Scientist: What surface does the antibody cover on this target, an RNA-binding S4 domain-containing protein?

Colleague: It covers strands and neighboring loops, where hydrophobic side chains lie among charged ones, plus part of the N-terminal tail. All structures and binding effects here come from computation, not measurement.

Scientist: The target sequence is MAHPDGAASDVPIRDASIRLGQFLKLAGLIDSGADAKSVISDGLVRVNGDVETRRGRQLRGGDVVVFDGRGARVTAG

The starting antibody, numbered sequentially along each chain, is VH: QVQLVQSGAEVKKPGASVKVSCKASGYTFTSYVQHWVRQAPGQGLEWIGEFWIGYYNPNYNEKFKSKATMTVDTSTNTAYMELSSLRSEDTAVYYCASSWNVYFFSKIDYWGQGTLVTVSS VL: DIQMTQSPSSLSASVGDRVTITCSASSSLSRRYWYQQKPGKAPKLLIYDTDKTQSGVPSRFSGSGSGTDYTFTISSLQPEDIATYYCQQGMGPPLTFGQGTKVEIK

A model of the two together, with the target as the first chain:
Amino acid sequence: MAHPDGAASDVPIRDASIRLGQFLKLAGLIDSGADAKSVISDGLVRVNGDVETRRGRQLRGGDVVVFDGRGARVTAG
Amino acid sequence: QVQLVQSGAEVKKPGASVKVSCKASGYTFTSYVQHWVRQAPGQGLEWIGEFWIGYYNPNYNEKFKSKATMTVDTSTNTAYMELSSLRSEDTAVYYCASSWNVYFFSKIDYWGQGTLVTVSS
Amino acid sequence: DIQMTQSPSSLSASVGDRVTITCSASSSLSRRYWYQQKPGKAPKLLIYDTDKTQSGVPSRFSGSGSGTDYTFTISSLQPEDIATYYCQQGMGPPLTFGQGTKVEIK
């Protein structure tokens, strides 16, 4: 099988931006039992390829968030 | 098909540096996450870091931040890792490896053949 | 760092035996990846996302688990399965591997 093109879930937001901690939950990137604050502060989340440690980081359309081998892209609502 | 071809074995003295190359082919280089992993003789696998090629962003294992420098050359589809201030405990096989896209960065699909770096005192 | 503990460190089994390797992590949220490494060769991905089989991998290889405890199973051991097997967590950074399990044929 040829490698499929990678596809993130496009996750629309209602406002112009969303905080990283809220987006992890909205996109389903945090499984049950995960605490968004701790996984972010521990440096386990990447935004656009950079490790991000602030759960209040504002995300806008086009931003790519990955955690634990899964990812999502923010889209405008 | 994706291939990762690494440069040949190196023998170095303590204090020297070495630069290992990893040439990729078969898919768009910039859509991959490039990893470097080492394996000392008789030992397990140890992740050195990753490079998000399309974003030109490296992330290092803290243990290796002062030892390894990862770079890429997108014009030649080649990743590099330079190891500095070599010591005998840096003797290992160094693998380049890749995840086929950024959303599955933890799934390491493809591995180079490995480059043995021997540091002899 | 998320610590990975594989058990056992080595095993010997007969052709046709069911082989089970466990991988425990210091965190309950990490998915598991399993690699096969034959002597002198690079690792080869067998299982990703805990229970999904990489294309081209024989069906006798499987993975399962949740929380902190994950298993890798070879349902019927074959001579070509002699290798060291590594589990990996993918939450990182750093990405970390178990110490490996050497599988031999009696």

What does VH Y55F do, in CDR-H2?

Colleague: It is predicted to boost binding greatly. The tyrosine rests against target N48, while phenylalanine also reaches target V64, as VH W52 now does. Removing the hydroxyl probably suits this hydrophobic spot. This variant becomes the current lead.

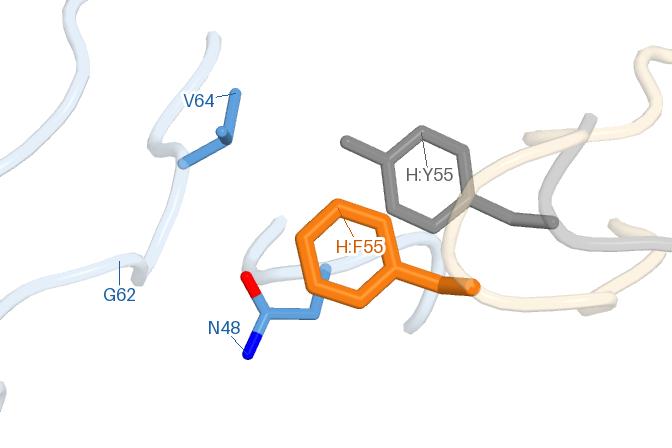
VH Y55F beside target N48, G62 and V64, with the old side chain gray, the new one orange and target residues blue. Each close-up shows one of several predicted models, with close polar atoms joined by dashes; the text follows the consensus of the predictions, so the two can differ.

Scientist: What about VH N59L/V102Q/F104N with VL L29H?

Colleague: The calculation strongly disfavors it. In the current lead, VH V102 lies against target G71 and A72 and hydrogen-bonds to the G71 backbone, while the other three only graze the target. Losing hydrophobic side chains in CDR-H3 may matter, but the variant has no reliable pose to show why.

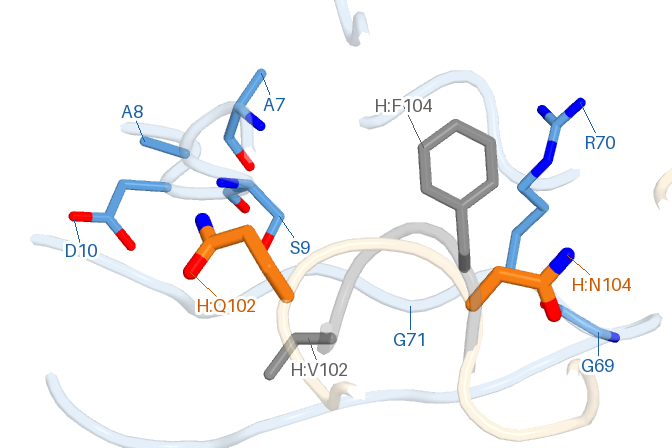
VH V102Q/F104N laid onto the earlier pose, near target A7 to D10 and G69 to G71.

Scientist: And VH W52T/F55Q/V102H with VL Y33S?

Colleague: Predicted binding is sharply reduced, and the complex cannot be placed with confidence. VH W52 normally spans target R46, N48, G49, V64 and V66, with VH F55 alongside. Smaller polar residues would plausibly leave those valines uncovered, though no mutation is isolated.

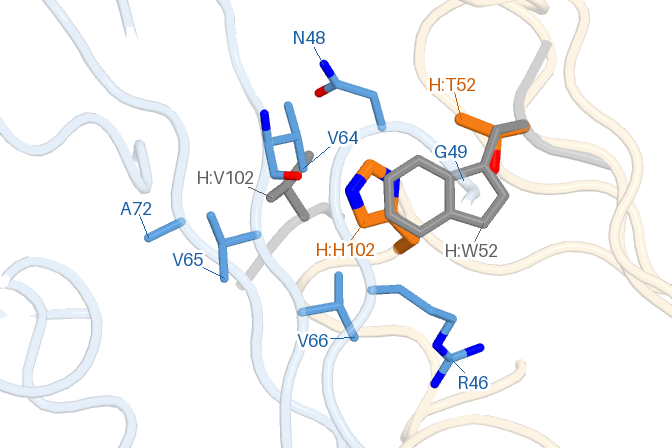
VH W52T/V102H laid onto the earlier pose, near target R46, N48, V64, V66 and A72.

Scientist: How does VH N101D/V102I/F105M with VL R31K fare?

Colleague: Predicted binding is essentially unchanged. VH D101 gains a hydrogen bond to target H3, and VH I102 reaches target S9 and R73. However, VH M105 gives up the phenylalanine's contact with target R70, and VL K31 lacks the arginine's salt bridge to target D68. Gains and losses may cancel, and the current lead stays.

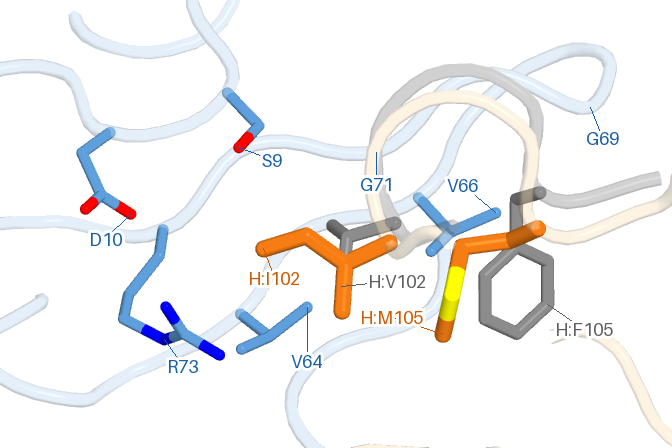
VH V102I/F105M near target S9, V66, G69, G71 and R73.

Scientist: What happens with VL S30L/Y33I, in CDR-L1?

Colleague: This pair is predicted to diminish binding greatly. VL L30 presses against target D68, which the serine only brushes, and VL I33 loses the tyrosine's faint contact with target G69. Those small differences hardly explain the drop, though VH W52 also loses target R46, suggesting a wider shift.

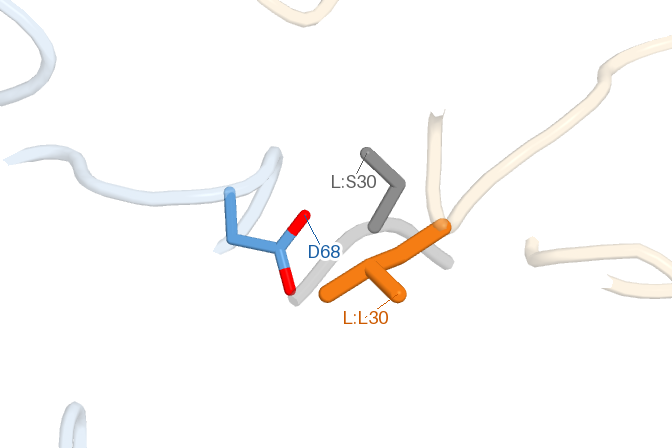
VL S30L beside target D68.

Scientist: And VH S106H with VL R31F?

Colleague: It is disfavored by the calculation. VH H106 loses the serine's backbone hydrogen bond to target G69. VL F31 touches target G69 and R70 but cannot pair with target D68 as arginine does. The salt bridges from VH E50 to target R46 and VL D49 to target R70 also disappear, so lost charge pairing is a likely cost.

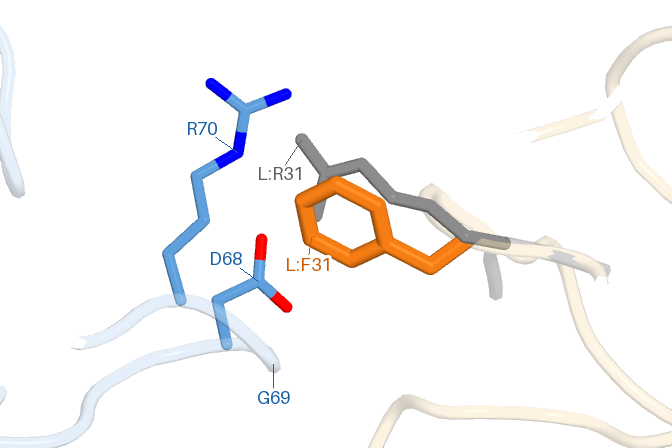
VL R31F near target D68, G69 and R70, with the old binder laid onto the new pose.

Scientist: What comes of VH N101T/S106L with VL G90F/M91R?

Colleague: Predicted binding is improved. VH T101 reaches target V66, and VH L106 keeps the backbone bond to target G69 while extending over V66, R70 and G71. In CDR-L3, VL F90 adds contact with target G69. VL R91 retains the methionine's contacts with target L44 and F67 and adds a salt bridge and backbone bond to D68. Fuller coverage of this turn probably helps, but the credit belongs to the set. All four carry forward into the current lead.

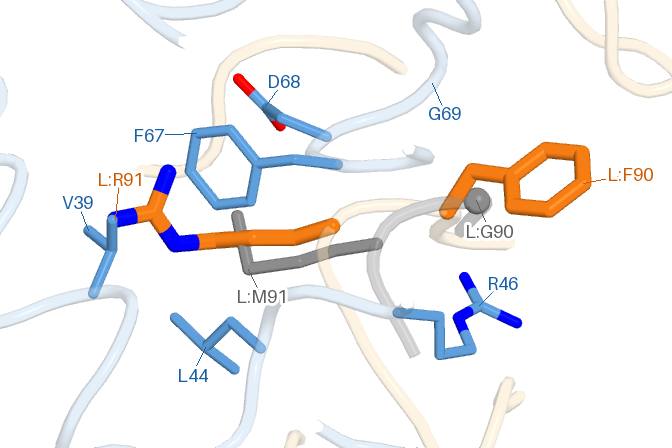
VL G90F/M91R near target L44, F67, D68 and G69.

Scientist: What about VH F55T with VL P93S?

Colleague: The pair is predicted to diminish binding. VH T55 gains a hydrogen bond to the target N48 backbone but loses V64. VL S93 hydrogen-bonds to target R46, giving up the proline's snug fit against L44 and R46. The polar bonds apparently do not repay the lost hydrophobic contact.

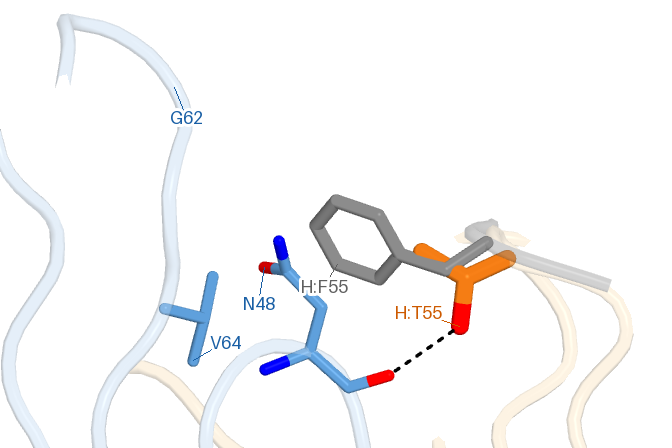
VH F55T near target N48, G62 and V64.

Scientist: And VH N57R/W100P?

Colleague: Predicted binding stays about level. VH R57 forms a salt bridge with target D50, replacing the asparagine's hydrogen bonds to N48 and D50. VH P100 loses the tryptophan's contacts with target H3, G6, A7 and A8. Either the effects offset each other or both are small, and neither mutation is kept.

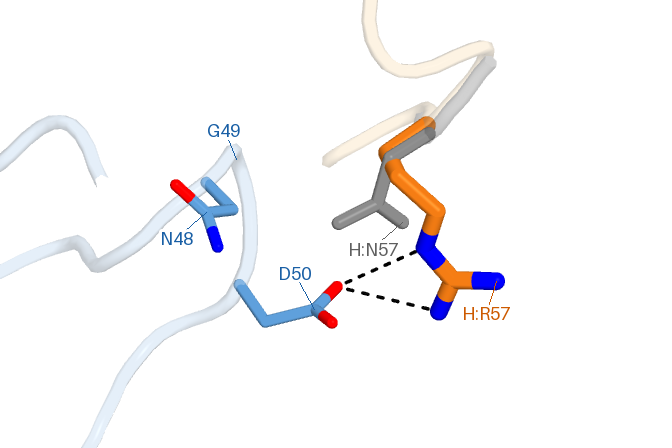
VH N57R beside target N48, G49 and D50.

Scientist: What does VH W100N/V102R do, in CDR-H3?

Colleague: The calculation favors it. VH N100 lets go of the target's tail, while VH R102 loses the valine's contacts with target A8, V64 and R73 but keeps its backbone bonded to S9. Meanwhile, the VH T101 backbone gains a hydrogen bond to target S9, and VH F104 pairs backbones with target A7. The benefit may come from the loop lying better along the tail, since the arginine shows no salt bridge. Both mutations join the current lead.

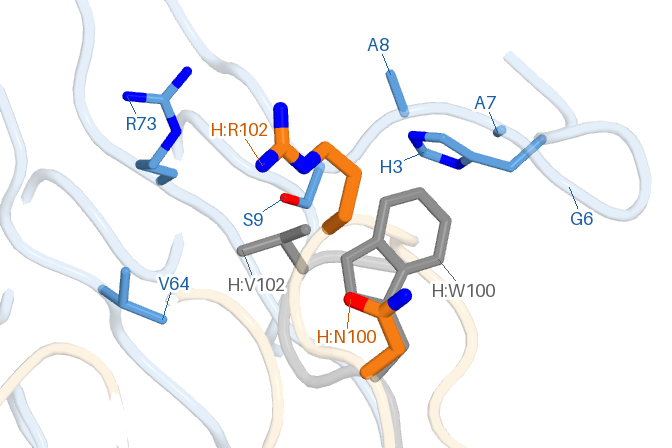
VH W100N/V102R near target H3, G6 to S9, V64 and R73.

Scientist: How about VH L106M with VL R91Y?

Colleague: The calculation is roughly indifferent. VH M106 preserves the contact with target V66 and the backbone bond to G69. VL Y91 covers target L44, F67 and D68 as arginine does, suggesting that bulk can serve there without charge. The current lead stays.

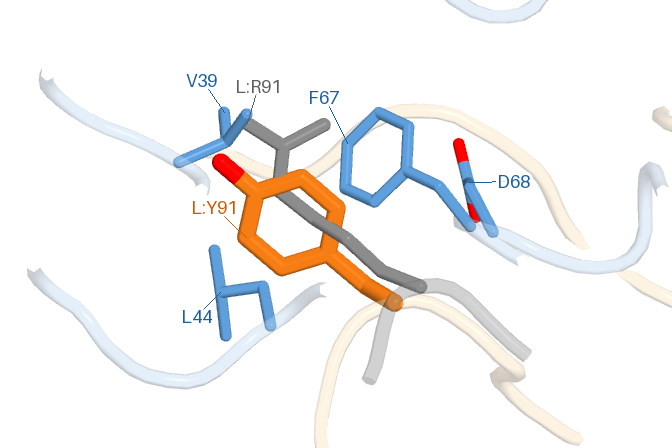
VL R91Y near target V39, L44, F67 and D68.

Scientist: And VL S30H alone?

Colleague: Predicted binding hardly moves. Histidine, like serine, only skims target D68, so it seems to add little and is not kept.

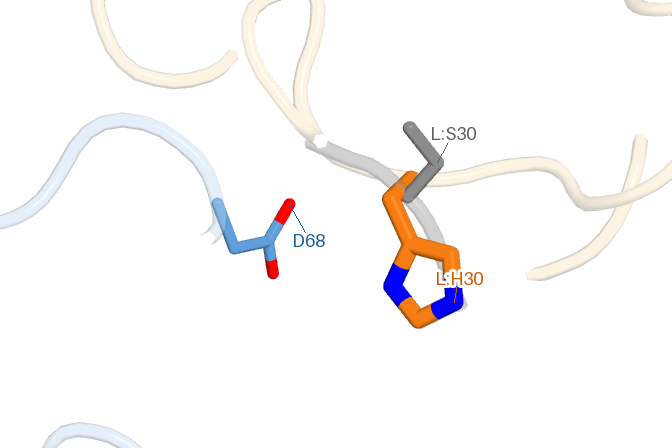
VL S30H beside target D68.

Scientist: What about VL P93I?

Colleague: It leaves predicted binding about the same. Isoleucine stays against target R46 but loses L44. Proline is apparently replaceable by this nonpolar residue, though the current lead retains it.

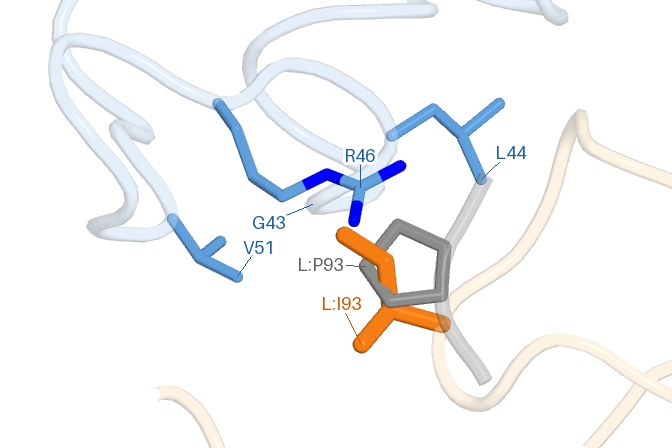
VL P93I near target G43, L44, R46 and V51.

Scientist: And VH S31D, in CDR-H1?

Colleague: No real change in binding is predicted. Neither residue makes lasting contact with the target. VH R102 gains a salt bridge to target D10 while VH T101 loses target V64, with no net benefit, so the serine stays.

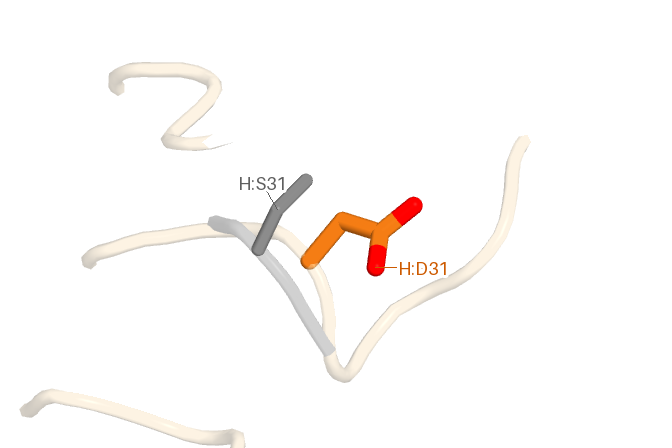
VH S31D, with no target residue close enough to draw.

Scientist: How does VH E50Q/F55V with VL R31I/Y48D fare?

Colleague: It is heavily disfavored by the calculation, which finds no dependable pose. The mutations remove the charges pairing VH E50 with target R46 and VL R31 with target D31 and D68, and shrink the side chain covering target V64. They also put an aspartate where framework VL Y48 hydrogen-bonds to target D5, which could cause repulsion. Any of these could contribute.

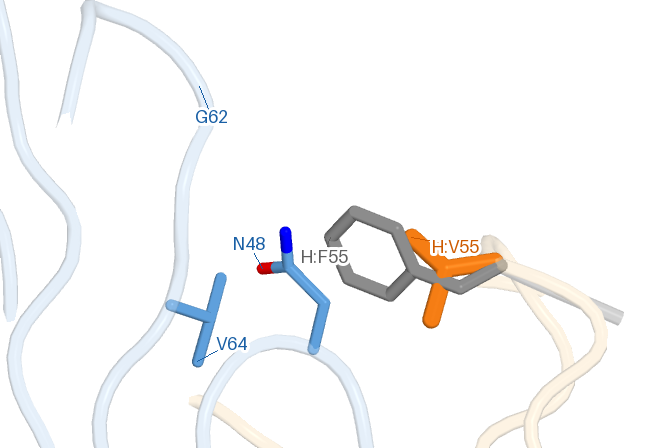
VH F55V laid onto the earlier pose, near target N48, G62 and V64.

Scientist: Which design comes out best overall?

Colleague: The one carrying VH Y55F/W100N/N101T/V102R/S106L and VL G90F/M91R. Its modelled interface is confident, and its predicted binding is greatly improved over the start.

Its sequence is VH: QVQLVQSGAEVKKPGASVKVSCKASGYTFTSYVQHWVRQAPGQGLEWIGEFWIGFYNPNYNEKFKSKATMTVDTSTNTAYMELSSLRSEDTAVYYCASSNTRYFFLKIDYWGQGTLVTVSS VL: DIQMTQSPSSLSASVGDRVTITCSASSSLSRRYWYQQKPGKAPKLLIYDTDKTQSGVPSRFSGSGSGTDYTFTISSLQPEDIATYYCQQFRGPPLTFGQGTKVEIK

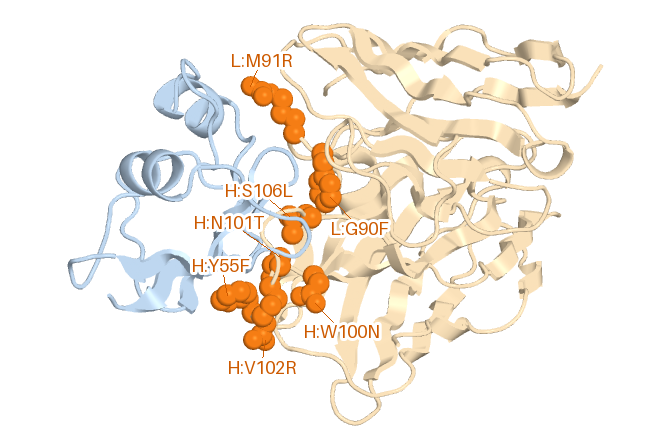
The final complex, with the target pale blue, the binder pale orange and side chains that differ from the start as orange spheres.

Scientist: So what does this target want from a binder?

Colleague: The predictions favor hydrophobic cover over target V64 and V66, from aromatic VH W52 and F55 and a flexible nonpolar residue at VH 106. Phenylalanine over tyrosine at VH 55 is the only gain traced to a single mutation. Target L44 and F67 suit a bulky residue at VL 91, with a nonpolar one at VL 93 beside target R46.

Around that patch, the favored design pairs opposite charges: VH E50 with target R46, VL D49 with target R70, and VL R31 with target D31 and D68. Backbone hydrogen bonds hold the target's tail through VH T101, R102 and F104, and its D68 to G69 turn through VH L106 and VL F90 and R91.

The predictions argue against replacing the CDR-H2 aromatics with smaller residues, removing those charges, or combining VL S30L/Y33I, although this evidence comes from grouped mutations. An extra hydrogen bond or salt bridge does not by itself promise better predicted binding, especially when it costs hydrophobic contact.